# Side-chain changes in an antibody Fv directed at LAMTOR5

The site on Ragulator complex protein LAMTOR5 poses a mixed chemical problem: hydrophobic strands lie beside a loop in which acidic residues sit among prolines and a methionine. A binder must cover the nonpolar surface while accommodating nearby charges and backbone groups. Nothing here was assayed; all structures and effects on binding are model predictions.

Target: MESVLEKHLDDTMKSPGVMGVLCTDSHGLNLGSRGTLTEKHAGVVSVLAAQATQLSPDPMDVPVVCLESDNGNILIMKHSDITVAMHKVSS

Starting Fv: VH: QVQLVQSGGEVKKPGASVKVSCKASGYTYLNAQISWVRQAPGQGLEWMGWIQMVFGFTKYAQKVQGRVSMTIDTHTSTANMELRSLRSDDTAVYYCAKFMGSSGIRSPNYNKDVWGQGTTVTVSS VL: DVVMTQSPLSLPVTLGQPASISCRSSQSLLHSNGNSFLSWFQQRPGQSPRRLIYKASNRDSGVPDRFSGSGSGTDFTLKISRVEAEDVGVYYCMQSSQFPLTFGGGTKVEIK

Computed backbone of the complex, before any changes:
Amino acid sequence: MESVLEKHLDDTMKSPGVMGVLCTDSHGLNLGSRGTLTEKHAGVVSVLAAQATQLSPDPMDVPVVCLESDNGNILIMKHSDITVAMHKVSS
Amino acid sequence: QVQLVQSGGEVKKPGASVKVSCKASGYTYLNAQISWVRQAPGQGLEWMGWIQMVFGFTKYAQKVQGRVSMTIDTHTSTANMELRSLRSDDTAVYYCAKFMGSSGIRSPNYNKDVWGQGTTVTVSS
Amino acid sequence: DVVMTQSPLSLPVTLGQPASISCRSSQSLLHSNGNSFLSWFQQRPGQSPRRLIYKASNRDSGVPDRFSGSGSGTDFTLKISRVEAEDVGVYYCMQSSQFPLTFGGGTKVEIK
Repeated sequence: MESVLEKHLDDTMKSPGVMGVLCTDSHGLNLGSRGTLTEKHAGVVSVLAAQATQLSPDPMDVPVVCLESDNGNILIMKHSDITVAMHKVSS
Repeated sequence: QVQLVQSGGEVKKPGASVKVSCKASGYTYLNAQISWVRQAPGQGLEWMGWIQMVFGFTKYAQKVQGRVSMTIDTHTSTANMELRSLRSDDTAVYYCAKFMGSSGIRSPNYNKDVWGQGTTVTVSS
Repeated sequence: DVVMTQSPLSLPVTLGQPASISCRSSQSLLHSNGNSFLSWFQQRPGQSPRRLIYKASNRDSGVPDRFSGSGSGTDFTLKISRVEAEDVGVYYCMQSSQFPLTFGGGTKVEIK
């Protein structure tokens, strides 16, 4: 489980334009991070994803939260019992 | 206006593989799960799986688990479905589709599904 | 897997008359939020499918109001209040409450 997660984080960081990645559980516990996203962001990321899900209560239509800035975009999505955030260069 | 455009039809022999592409246009990938649905001649619809276009999360139907791979190319906004070890009963029209869901932060047109035009895959000896 | 059973398999109808299609699921599609995750699709001859109804009773954008969906839990109905020539095709229900997503076997609507 944990080694599979660590490999996923490493693979995500290899994707073009990805500067950071973070995975949390449903309570905001940091499960792992790489690059520009760190454990300090885990709580906020988890809360944003949970609140965004309330805007789309359909279990098959989970929203992606996108925070756009001059420093790139932070994309956040809840998937099952974990939340994943990714910091990417602006396209 | 979102469109899904699929690659052209293919004729394959048993045991080969096929890769069907599905290019999204007029679309931001912030909110897409692309399903793959197939339809054998004269038959109903069968869901094969889906892929999330931002994070690449996949879910496959058990019947095709082990033979199917779904991937994304975020540079081209393209979803790909590869089906390996083809059999004659894999002959079908393959659709990619986006099932739009409930309320949210989308435009007034958000409650409308989008389907590709279909890709005919024929598997024959 | 959730089995979706449609009836009838073939439905010949007279233009201007109502039509009714039934769909039953082997497991409840009712979510704790009160929604039943059941969709209806139309496939006209030679075309890709098109969703008509989502969450049992909600019409998609651009779908004529002669189409209506009803039901909850395990029993669902699609009604066409007055059938038009363009309504010919095959209609499918689909559940999206759990994986894998599953379709009913289809109901072919024809003008007699």

H: and L: mark the binder's heavy and light chains, each numbered sequentially; unprefixed residues belong to the target. Initially, H:Phe55 and H:Phe57 cover the strands around Met77, while H:Trp50, L:Phe99 and L:Leu101 meet the loop's Met60. Each mutant is compared with the parent sequence, the best design up to that point.

## 1. H:L30R and L:F37Y

Bearing H:L30R and L:F37Y, the binder has essentially unchanged predicted affinity. In CDR-H1, arginine trades leucine's marginal contacts with Val64 and Cys66 for one with Ser91. In CDR-L1, tyrosine keeps phenylalanine's packing on Asp58 and Pro59 and adds a hydrogen bond to the Pro57 backbone. Neither change is retained.

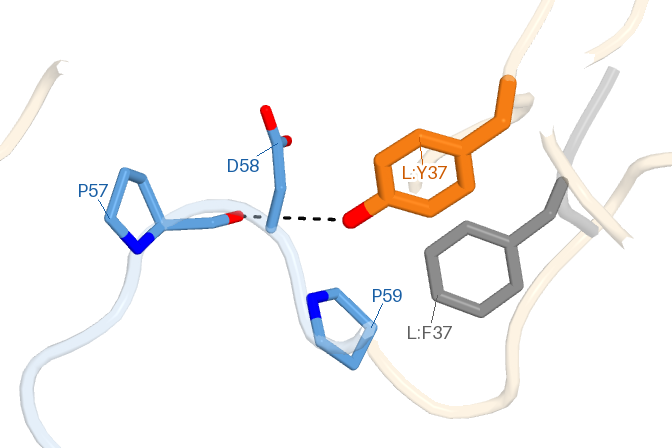
L:F37Y beside Pro57, Asp58 and Pro59, with the old side chain gray, the new one orange and target residues blue. These views use one predicted model apiece and draw its polar contacts as dashes; the description keeps to bonds found in a majority of the models.

## 2. H:V54F

For H:V54F, the computed verdict is a severely impaired binder. This CDR-H2 valine rests on Leu75, and with phenylalanine the complex cannot be placed reliably. The ring may be too bulky for the space against the strand. Valine stays.

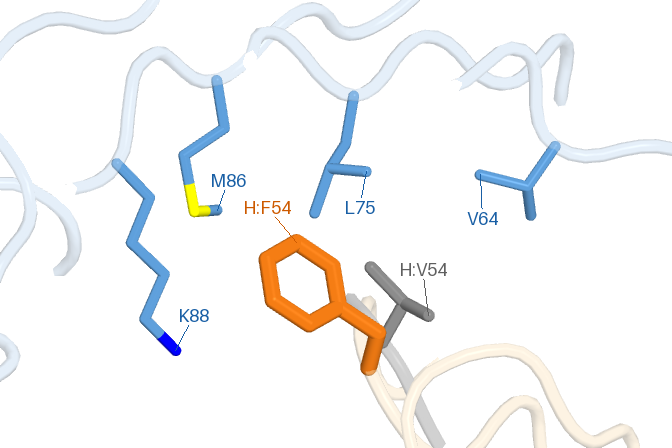
H:V54F with Val64, Leu75, Met86 and Lys88.

## 3. H:S103D

Once H:S103D is introduced, the binder is expected to bind much as before. The CDR-H3 serine grazes Ser56 and Pro57; aspartate extends this to Leu55 and Asp58 without engaging firmly. Elsewhere, H:Asn31 gains a hydrogen bond to Asp61 and framework H:His75 leaves Pro16. The parent sequence stands.

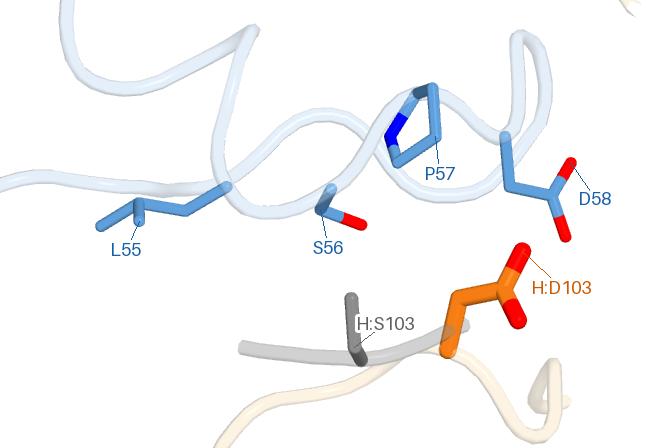
H:S103D alongside Leu55, Ser56, Pro57 and Asp58.

## 4. H:L30D

The H:L30D mutant shows about the same modelled binding. Aspartate gives up leucine's light touch on Val64 and Cys66, while H:Gln33 and H:Met100 pick up contacts with Met60. Position 30 appears to contribute little in this background, and leucine remains.

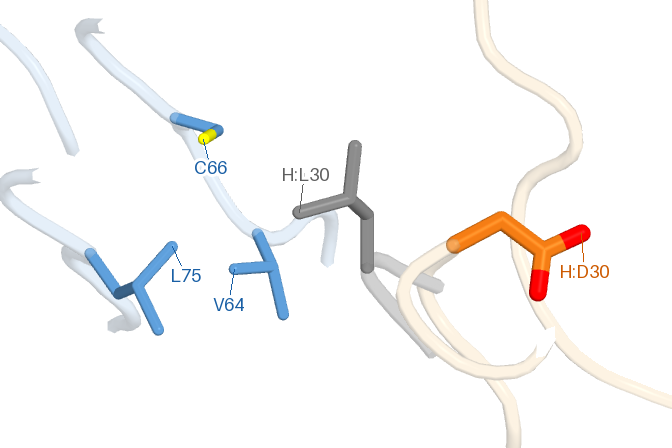
H:L30D near Val64, Cys66 and Leu75.

## 5. H:Q33R

The H:Q33R mutant is predicted to bind more avidly than the parent sequence. Glutamine in CDR-H1 only skims Met60, Val62 and Met77, whereas arginine hydrogen-bonds to the Met60 backbone. Its length and donor groups plausibly help anchor the acidic loop. H:Leu30 also settles on Val64, and L:Asn33 bonds to the Pro57 backbone. The change is carried forward.

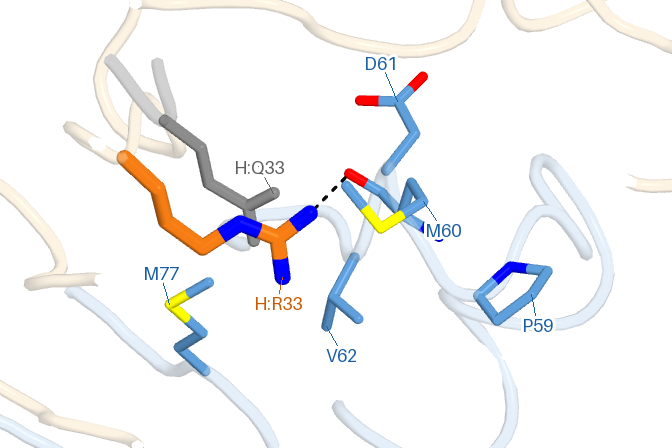
H:Q33R with Pro59, Met60, Asp61, Val62 and Met77.

## 6. H:S107G and L:S97L

Bearing H:S107G and L:S97L, the binder is modelled to bind more strongly. Position 107 in CDR-H3 has no persistent target contact as serine or glycine. In CDR-L3, leucine just reaches Met60, which serine did not, while H:His75 loses its packing on Pro16. Added nonpolar surface or altered loop flexibility could be responsible, but the two changes cannot be separated. Both are kept.

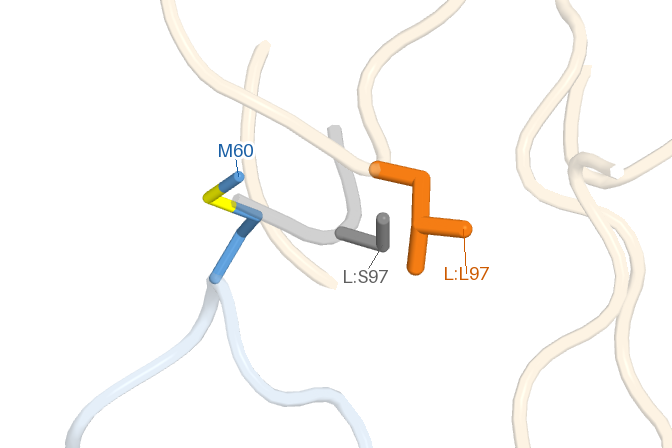
L:S97L next to Met60.

## 7. L:H31Y

For L:H31Y, the computed verdict is an improved binder. The CDR-L1 histidine packs against Pro59 alone; tyrosine spans Asp58 as well. Aromatic faces pair well with proline, and the larger side chain probably covers this loop more fully. Tyrosine joins the parent sequence.

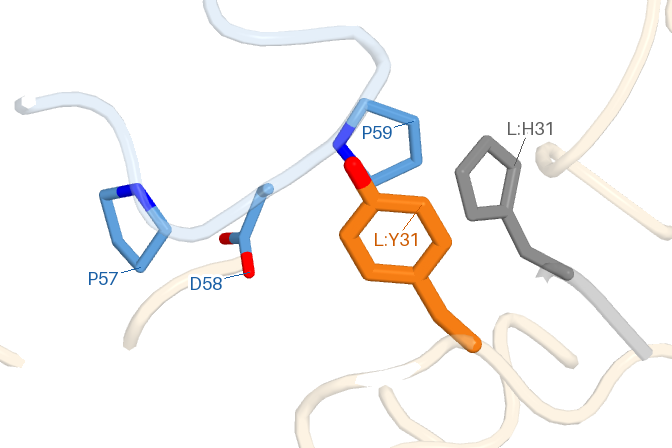
L:H31Y beside Pro57, Asp58 and Pro59.

## 8. L:F99Y

With L:F99Y in place, predicted binding is about as tight as before. Either ring in this CDR-L3 position lies against Met60, and the hydroxyl finds no target partner. H:Trp50 loses contact with the same methionine. Phenylalanine is retained.

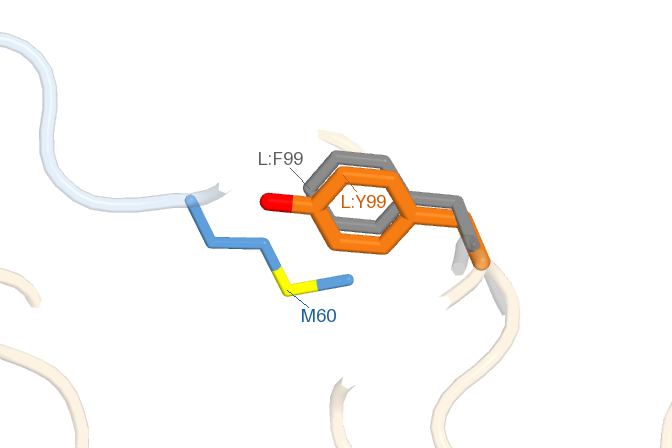
L:F99Y against Met60.

## 9. L:L97Y

The L:L97Y mutant shows reduced binding in the model. Tyrosine, like leucine, only brushes Pro59 and Met60, and L:Tyr31 gains packing on Pro57. These contacts do not explain the decline, although the ring may fit poorly among neighbouring binder residues. Leucine stays.

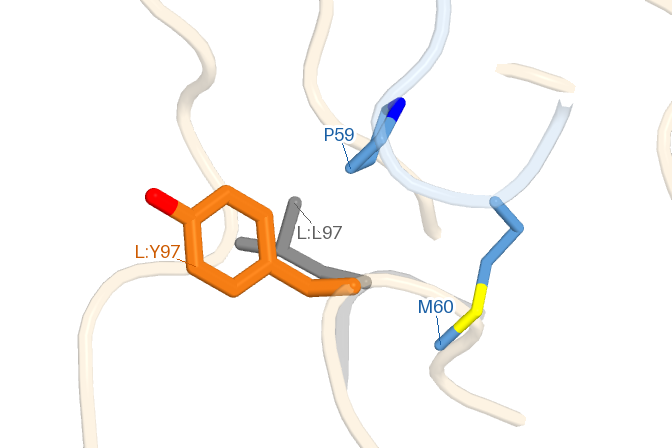
L:L97Y near Pro59 and Met60.

## 10. H:W50I

The H:W50I mutant is expected to bind much as the parent sequence does. Tryptophan in CDR-H2 packs on Met60, while the smaller isoleucine makes no lasting target contact. Other side chains around the methionine presumably suffice. The change is not taken up.

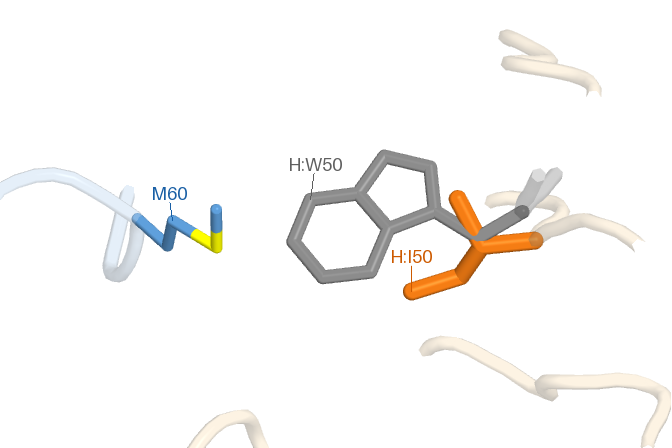
H:W50I with Met60.

## 11. H:Q52N and L:L97T

Bearing H:Q52N and L:L97T, the binder is predicted to bind less strongly. Asparagine preserves glutamine's CDR-H2 contact with Met77, and threonine remains, like leucine, at the fringe of Pro59 and Met60. However, the salt bridge between L:Lys55 and Asp58 disappears as H:Ser102 hydrogen-bonds to that aspartate, and H:Asn31 replaces H:Leu30 on Val64. The lost ion pair may matter, but neither change can be singled out. Both are discarded.

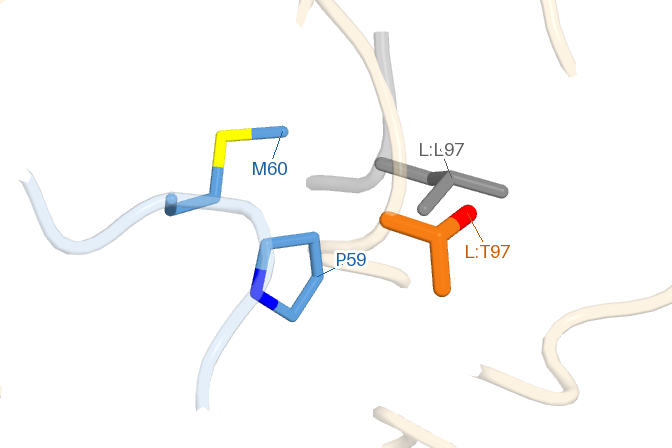
L:L97T near Pro59 and Met60.

## 12. H:F57T

For H:F57T, the computed verdict is an equivalent binder. The CDR-H2 phenylalanine covers Met77, His79 and Val84. Threonine keeps only His79 but hydrogen-bonds to it, and H:Gln52 and H:Phe55 also close on that histidine. These gains may offset the lost hydrophobic coverage. The parent sequence is unchanged.

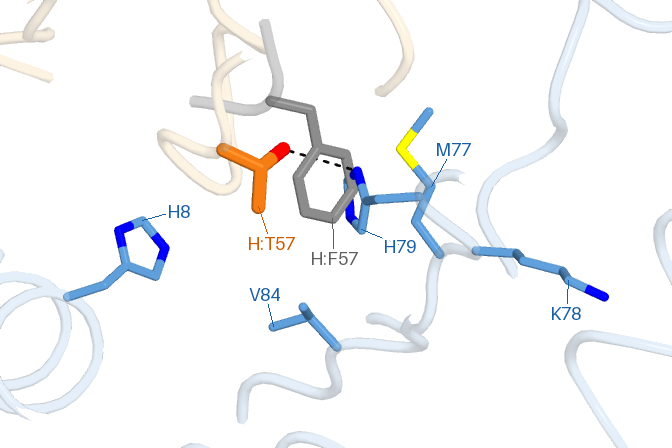
H:F57T with His8, Met77, Lys78, His79 and Val84.

## 13. L:F37Y

Once L:F37Y is introduced on its own, modelled binding is again about the same. The ring still packs on Asp58 and Pro59, and the new hydrogen bond now goes to Asp58. Such a bond may do little more than replace one to water. Phenylalanine stays.

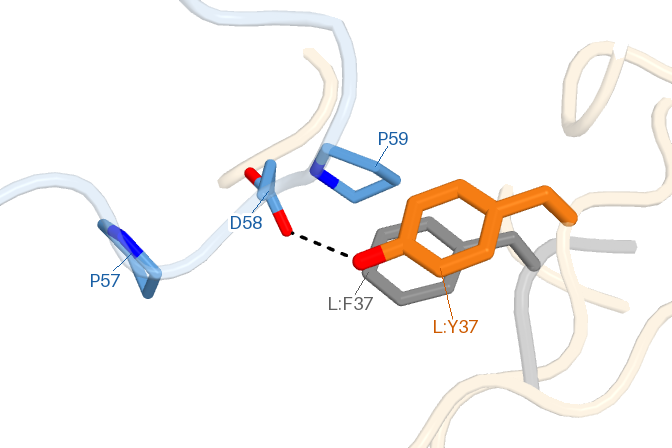
L:F37Y beside Pro57, Asp58 and Pro59.

## 14. L:L101R

The L:L101R mutant shows sharply reduced predicted binding. The CDR-L3 leucine now touches Met60 only lightly, and arginine packs against it more fully, while H:Asn31 takes over Val64 from H:Leu30. Unlike H:Arg33, this arginine gains no hydrogen bond to the target, so the likely cost is an unpaired charge in nonpolar surroundings. The change is rejected.

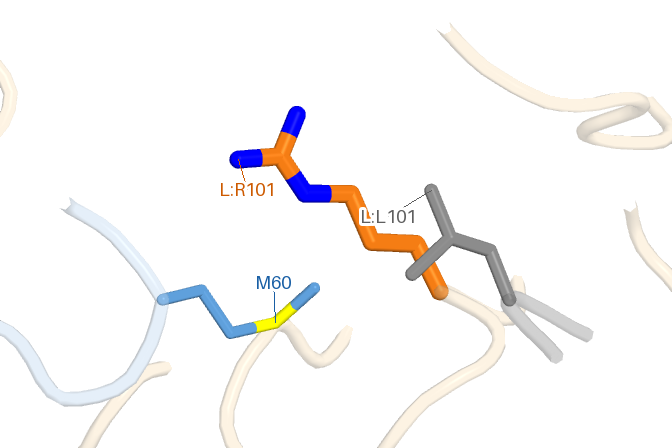
L:L101R against Met60.

## 15. L:Y31D

The L:Y31D mutant is expected to bind far less avidly than the parent sequence. Tyrosine's packing on Asp58 and Pro59 vanishes, and aspartate holds no stable contact. H:Leu30 also leaves Val64, H:Phe57 leaves Met77, and L:Asn33 loses its bond to Pro57. Removing the ring and placing a carboxylate near an acidic loop probably unsettles the wider interface. Tyrosine is retained.

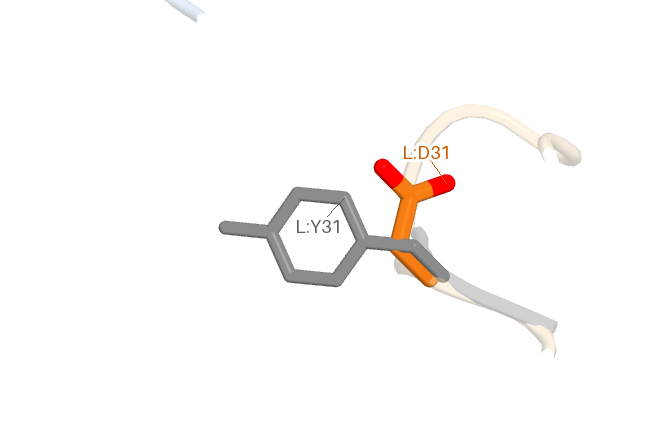
L:Y31D, with the old binder laid onto the new pose and no target residue close enough to draw.

## 16. H:Q52H

Bearing H:Q52H, the binder is predicted to bind more strongly. Histidine packs on Met77 as glutamine did, and its flat ring may suit methionine better than a flexible amide side chain. H:Asn31 gains packing on Val64 and framework H:Thr74 hydrogen-bonds to Ser15, while H:Trp50 leaves Met60, so the benefit may be partly indirect. The change is kept.

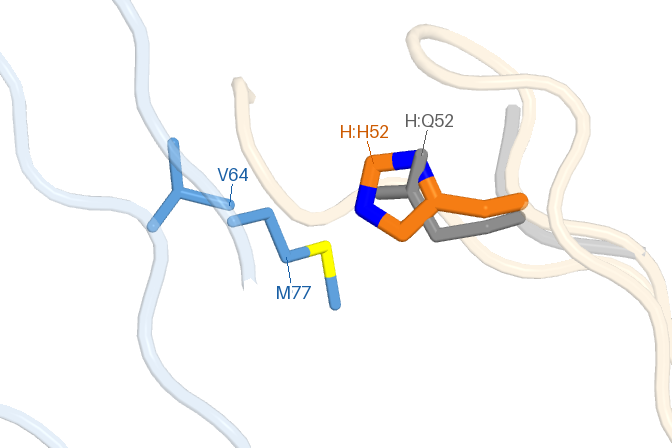
H:Q52H with Val64 and Met77.

## Final design

The best design combines H:Q33R, H:Q52H, H:S107G, L:H31Y and L:S97L. Its interface is confidently modelled, and its predicted binding is far stronger than the starting Fv's.

Final Fv: VH: QVQLVQSGGEVKKPGASVKVSCKASGYTYLNARISWVRQAPGQGLEWMGWIHMVFGFTKYAQKVQGRVSMTIDTHTSTANMELRSLRSDDTAVYYCAKFMGSSGIRGPNYNKDVWGQGTTVTVSS VL: DVVMTQSPLSLPVTLGQPASISCRSSQSLLYSNGNSFLSWFQQRPGQSPRRLIYKASNRDSGVPDRFSGSGSGTDFTLKISRVEAEDVGVYYCMQSLQFPLTFGGGTKVEIK

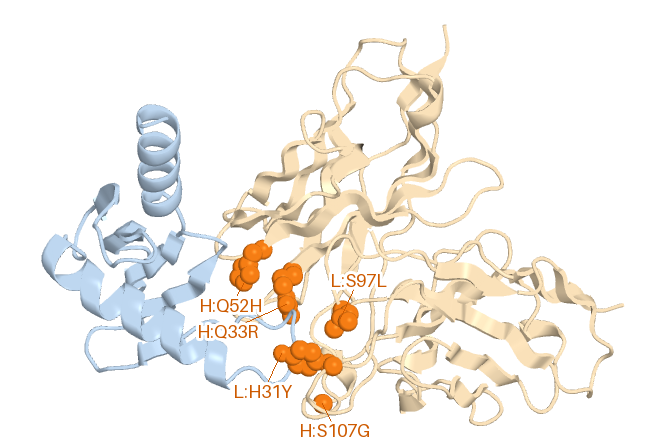
The final complex, with the target pale blue, the binder pale orange and side chains that differ from the start as orange spheres.

## What the target wants

On the strands, the predictions favor histidine at H:52 against Met77 and a compact side chain at H:54. H:Phe55 provides broad hydrophobic coverage from Val64 to Met86, although it was never varied.

On the loop, they favor arginine at H:33 to reach the Met60 backbone, tyrosine at L:31 over Asp58 and Pro59, and leucines at L:97 and L:101 around Pro59 and Met60. Rings at L:37 and L:99 complete this packing, with no evident benefit from a hydroxyl. L:Lys55 supplies a counter-charge to Asp58.

Positions H:30, H:50, H:57 and H:103 tolerate the replacements tried. The predictions argue most strongly against a bulky ring at H:54, an acid at L:31 and arginine at L:101, and also disfavor tyrosine at L:97.